Editing a nanobody against a winged helix-turn-helix protein

The target, a winged helix-turn-helix domain-containing protein from Muribaculaceae (possibly one domain of it): MNTDTIGLNAGCVWATLNEADALGTKQLKKIAKIKTEKDLYAALGWLAREGKVNFQESEDGKELIVSLVQ

The starting nanobody: EVQLLESGGGLVQPGGSLRLSCAASGRTFSIFSMGWFRQAPGKGREFVATIIVIIDKTYYGDSVKGRFTISRDNSKNTAYLQMNSLRAEDTAVYYCAAIRPGHFYYKEEEAYSYWGQGTQVTVSS

The predicted pose of the binder on its target:
Amino acid sequence: MNTDTIGLNAGCVWATLNEADALGTKQLKKIAKIKTEKDLYAALGWLAREGKVNFQESEDGKELIVSLVQ
Amino acid sequence: EVQLLESGGGLVQPGGSLRLSCAASGRTFSIFSMGWFRQAPGKGREFVATIIVIIDKTYYGDSVKGRFTISRDNSKNTAYLQMNSLRAEDTAVYYCAAIRPGHFYYKEEEAYSYWGQGTQVTVSS
């Protein structure tokens, strides 16, 4: 995992969320074709630093619900 | 560090088809998306199509939707634009372009770091 792979995954997460209202992290990982949760959360960290995502816990607390800011 | 080479342009009759190719070389593992813009005489560059490499997701400009198809070769580093039902309005220089990691606003030409030299497409009887 390096800066390029984090950036590539961040772009795929962004593109996935751009076509959805909000997604849980399990579905988001699947659609964005990200193999590990470690890689997913690194990509989410990139988007969060850019101010691009909001997070909310799911009702059962087992995953995050992610959406784009504006 | 990435070079893009377009091919496949030319002269075609209205209603005809052309297929453009864009071969990437260099550090191609660092390409987020590959796509095309076009520029008609006296106009700005218009977004045509792009494909996000990892997820193979495609996006099209409104003026070409349903007529153009973007794809990639399995062996990769090459994107294709199949242009069907061509019209006079499709006449332009077509530029292959690529986005590096960390940029993802695919409709904005400013997001694209690598550009080809352009290939002329002329739709005329």

The site is mostly helical. Target L8, G11, C12, W14 and L47 offer a largely nonpolar surface, accompanied by the charged D4, E19 and E50 and the loop residues K33 and K52. The binder meets it with all three CDR loops. Residues are numbered sequentially along each chain, not by an antibody scheme.

All structures and outcomes here are computed predictions, untested by experiment. Each trial makes one edit to the running best, initially the starting nanobody.

1. Binder I52, in CDR2, only grazes target C12 and A15. Does I52L improve predicted binding, or is it a liability? Result: It's a large liability. No reliable pose emerges. Such light contact does not explain the loss, though isoleucine's branching near the backbone may help shape the loop.

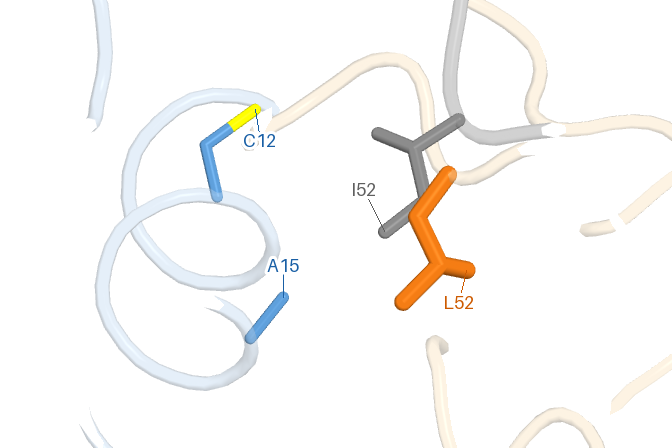
I52L, laid onto the earlier pose, near target C12 and A15, with the old side chain gray, the new one orange and target residues blue. Only one of the repeated predictions is pictured each time, with dashes for its possible hydrogen bonds; the text goes by what most predictions agree on, which may be fewer bonds.

2. Binder I55, also in CDR2, rests against target C12, A32 and K33. Is the I55Q variant predicted to be a stronger binder? Result: No, a much weaker one. Its placement becomes uncertain. Glutamine's polar amide probably makes a poor substitute for a compact hydrocarbon on this patch.

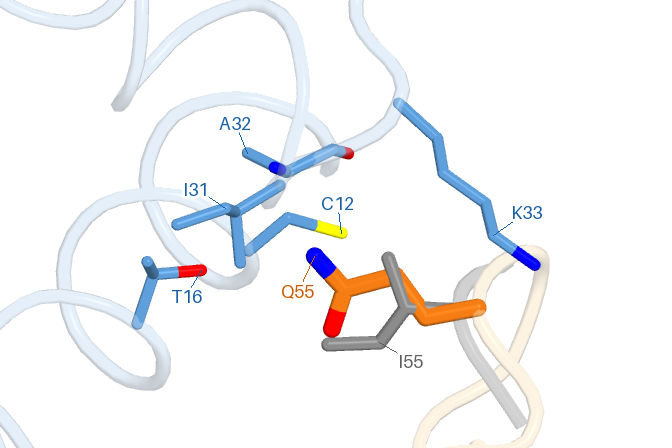
I55Q near target C12, A32 and K33.

3. Binder P101, in CDR3, lies against target D4, G7 and L8. Is P101S bad news for predicted binding? Result: No, good news: it rises, and the variant becomes the running best. Serine stays against D4 and L8 and hydrogen-bonds to their backbone. Unlike proline, it can donate hydrogen bonds, which likely suits a position so close to the helix.

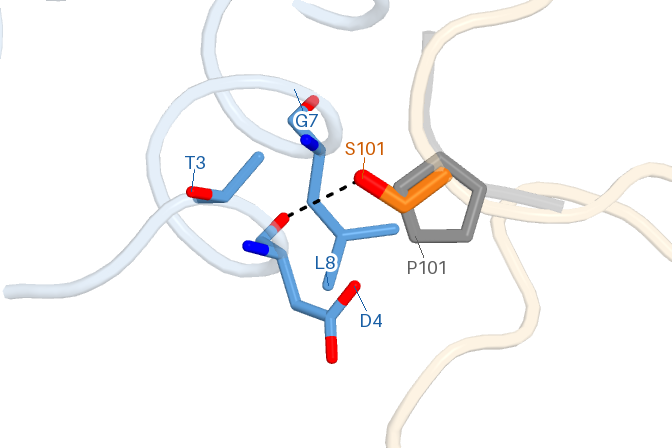
P101S near target D4, G7 and L8.

4. Binder G102, in CDR3, brushes target G7 and W46. After G102V, how well is this binder expected to bind? Result: Probably far less well than before. No dependable pose is found. Valine may be too bulky here, or the loop may need backbone angles that only glycine adopts easily.

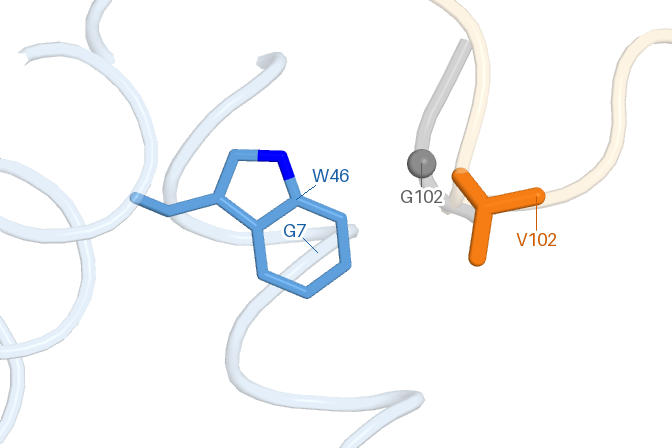
G102V near target G7 and W46.

5. Binder I55 sits against target C12, A32 and K33. Does I55V improve predicted binding, or is it a liability? Result: It's a large liability. The binder cannot be placed with confidence. Valine is nonpolar and branched like isoleucine but one carbon shorter, so reach seems to matter as well as chemistry.

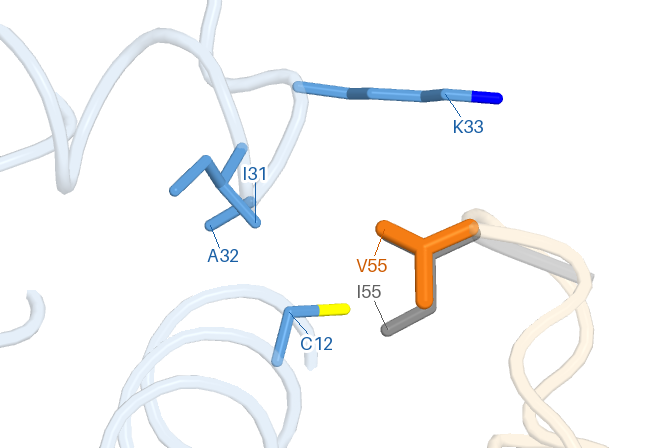
I55V near target C12, A32 and K33.

6. Binder I55 covers the same patch of target C12, A32 and K33. Is the I55W variant predicted to be a stronger binder? Result: No, far weaker. Again the pose is unresolved. With polar, smaller and larger replacements all faring badly, this spot appears to fit isoleucine's particular shape.

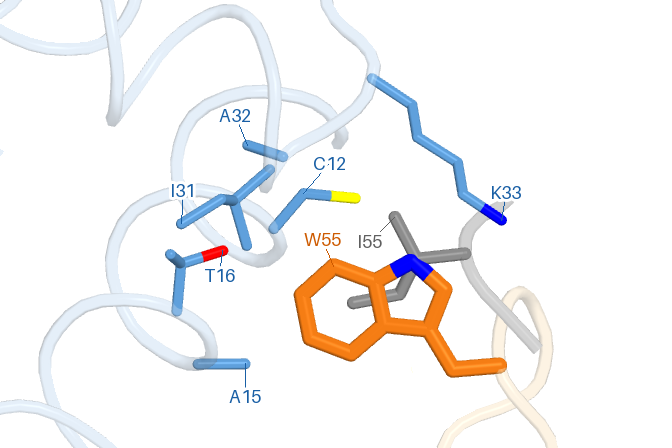
I55W near target C12, A32 and K33.

7. Binder I54, in CDR2, leans on target L8 and C12. Is I54S bad news for predicted binding? Result: No, it's neutral news, and the edit is not kept. Serine only skims C12 and K33, and binder I55 loses its packing against C12. The contacts do not explain why this costs so little, but position 54 seems more tolerant than its neighbour.

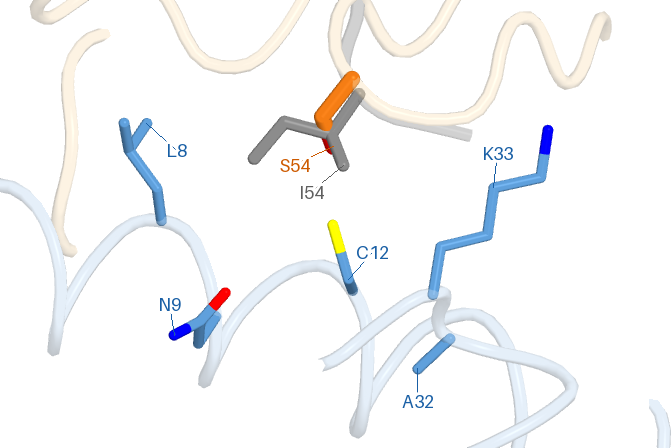
I54S near target L8, C12 and K33.

8. Binder S101 nestles against target D4 and L8 and hydrogen-bonds to their backbone. After S101Q, how well is this binder expected to bind? Result: Probably much less well. No trustworthy pose remains. Glutamine can also donate hydrogen bonds, but is likely too long for a space that accepts proline and favors serine.

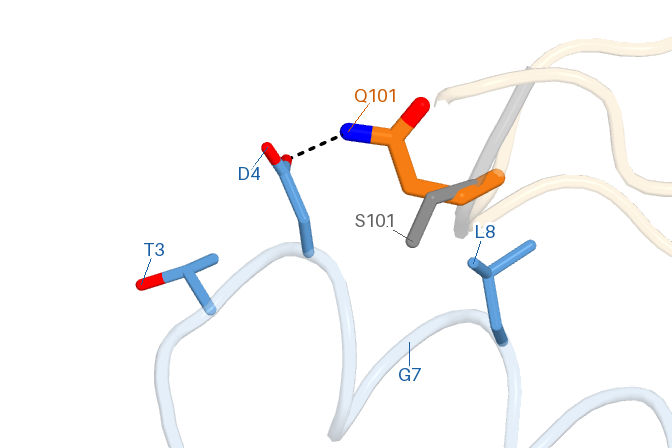
S101Q near target D4, G7 and L8.

9. Binder F104, in CDR3, presses against target G11, W14 and L47. Does F104S improve predicted binding, or is it a liability? Result: It's a large liability. The complex has no clear arrangement. Glycine's lack of a side chain leaves room on the helix at G11, which a ring can presumably fill and serine cannot.

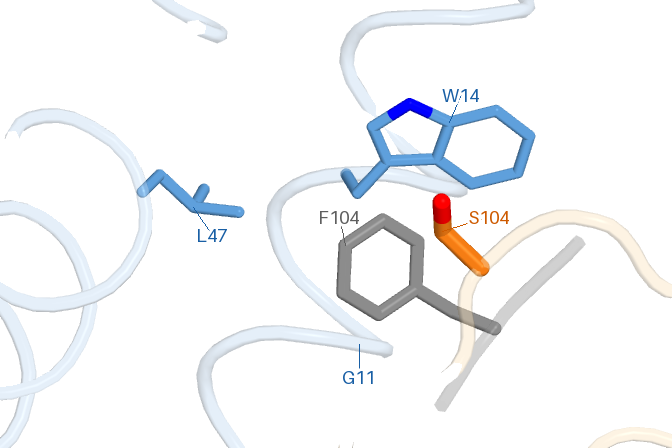
F104S, laid onto the earlier pose, near target G11, W14 and L47.

10. Binder S30, in CDR1, hydrogen-bonded to target D4 at the start but now only brushes D4 and L8. Is the S30G variant predicted to be a stronger binder? Result: No, a far weaker one. Its position on the target is uncertain. These faint contacts do not account for that; glycine may make the loop too flexible.

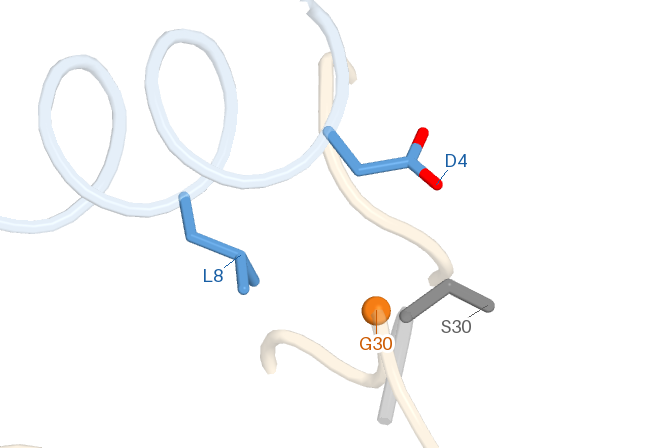
S30G near target D4 and L8.

11. Binder F104 lies against target G11, W14 and L47. Is F104Y bad news for predicted binding? Result: No, very good news: it rises sharply, giving a new running best. Tyrosine keeps those contacts and also packs against target E50 and hydrogen-bonds to it. The ring still covers the nonpolar surface, while the added hydroxyl likely earns the gain by reaching the carboxylate.

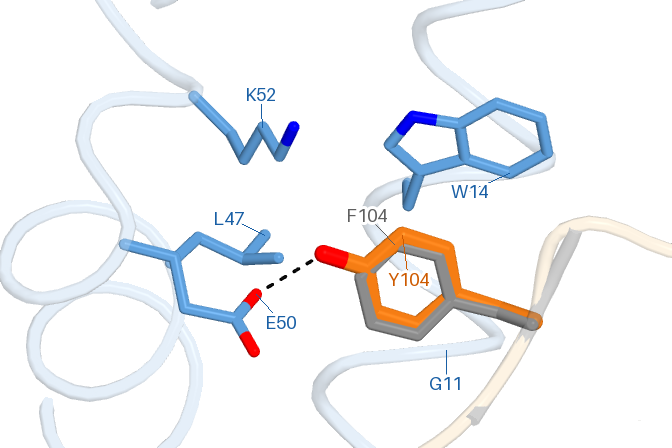
F104Y near target G11, W14, L47 and E50.

12. Binder Y105, in CDR3, rests on target W14 and K52 and hydrogen-bonds to K52. After Y105P, how well is this binder expected to bind? Result: Probably far less well. Proline keeps only a glancing contact with W14. Losing the aromatic ring and the hydrogen bond probably hurts, and proline may also distort the loop beside binder Y104.

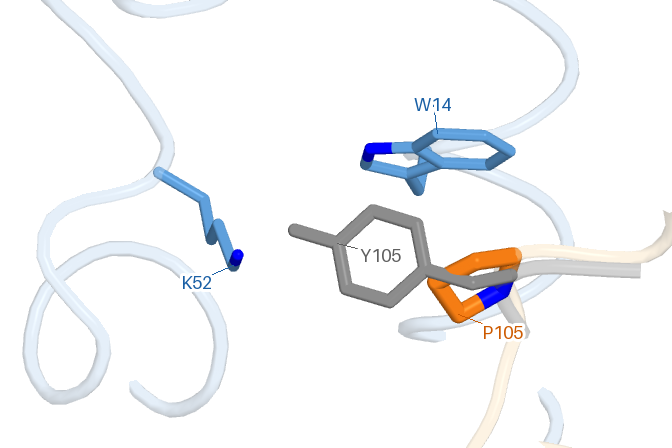
Y105P near target W14 and K52.

13. Binder F29, in CDR1, makes only faint contact with target D4 and L8. Does F29S improve predicted binding, or is it a liability? Result: It improves binding in the prediction, and the edit joins the running best. Serine just grazes L8, and binder Y105 stops packing against target K52. The contacts do not explain the gain; perhaps CDR1 settles more easily without the bulky ring.

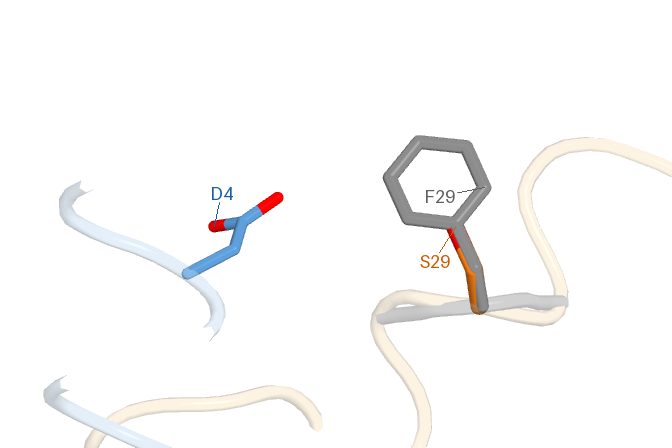
F29S near target D4.

14. Binder Y104 meets target G11, W14, L47 and E50, with a hydrogen bond to E50. Is the Y104V variant predicted to be a stronger binder? Result: No, much weaker. No convincing pose appears. Neither serine's hydroxyl nor valine's hydrocarbon suffices here, which suggests that the position needs the breadth and reach of an aromatic ring.

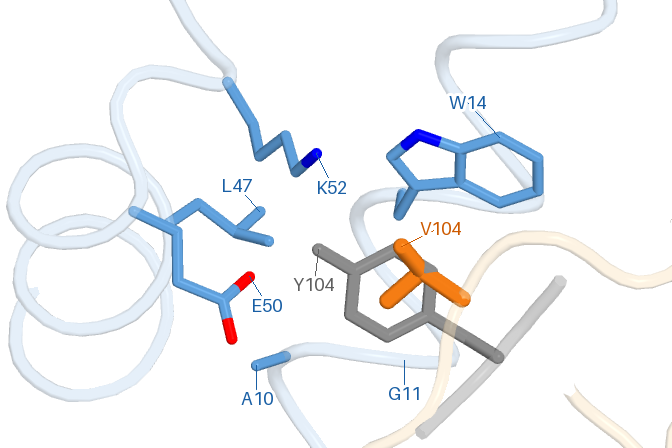
Y104V near target G11, W14, L47 and E50.

15. Binder Y106, in CDR3, lies on target W14. Is Y106D bad news for predicted binding? Result: No, it's neutral news, so the running best keeps tyrosine. Aspartate makes no lasting target contact. Binder Y104 gains a hydrogen bond to target W46 and packing against K52, while binder Y59 loses its packing on target E19 and binder Y105 its hydrogen bond to K52. These shifts may roughly cancel.

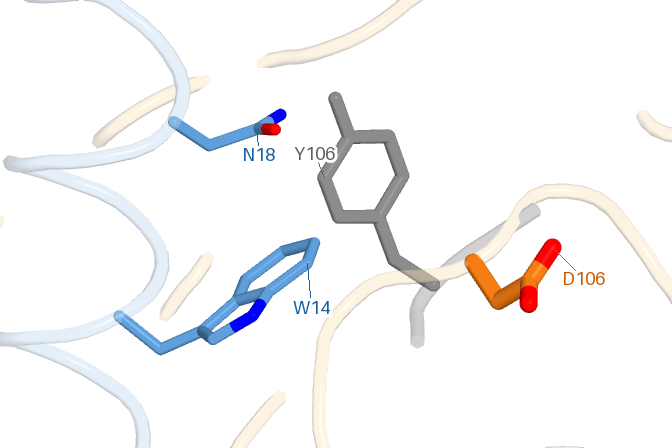
Y106D near target W14 and N18.

16. Binder F32, in CDR1, spans target L8, G11 and C12. After F32L, how well is this binder expected to bind? Result: Probably far less well. Leucine holds on to L8 and G11 but loses C12, and a new hydrogen bond from binder Y106 to target N18 does not make up for it. A flat ring likely covers this stretch of helix more fully.

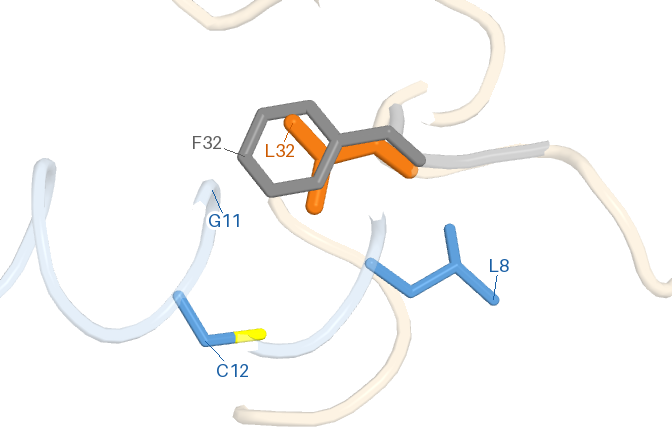
F32L near target L8, G11 and C12.

The overall best carries F29S, P101S and F104Y. It has a confidently modelled interface and is predicted to bind far better than the starting nanobody.

Its sequence: EVQLLESGGGLVQPGGSLRLSCAASGRTSSIFSMGWFRQAPGKGREFVATIIVIIDKTYYGDSVKGRFTISRDNSKNTAYLQMNSLRAEDTAVYYCAAIRSGHYYYKEEEAYSYWGQGTQVTVSS

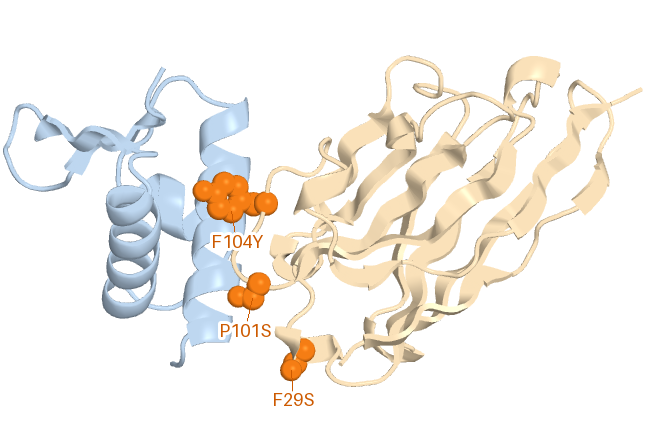
The final complex, with the target pale blue, the binder pale orange and the side chains that differ from the start as orange spheres.

What does this target want from a binder? The predictions favor aromatic rings over the helical surface around target G11. These are binder F32 across L8, G11 and C12, and binder Y104 against G11, W14 and L47, with its hydroxyl reaching E50. They also favor isoleucine at binder 55, against target C12, A32 and K33, and a small hydrogen-bond donor at binder 101, beside the backbone of target D4 and L8. Binder Y105 adds packing on target W14 and a hydrogen bond to K52.

In the final model, binder R27 and K57 form salt bridges with target D4 and E19 respectively, and binder Y59 hydrogen-bonds to E19, though no trial edits these positions. Binder 54 and 106 each tolerate the polar replacement tried, and serine is favored over phenylalanine at 29.

The predictions argue against giving up the rings at binder 32, 104 and 105, resizing the side chain at 55, or adding bulk at 101 and 102. They also favor keeping binder S30 and I52, since a residue that hardly meets the target can still be costly to change.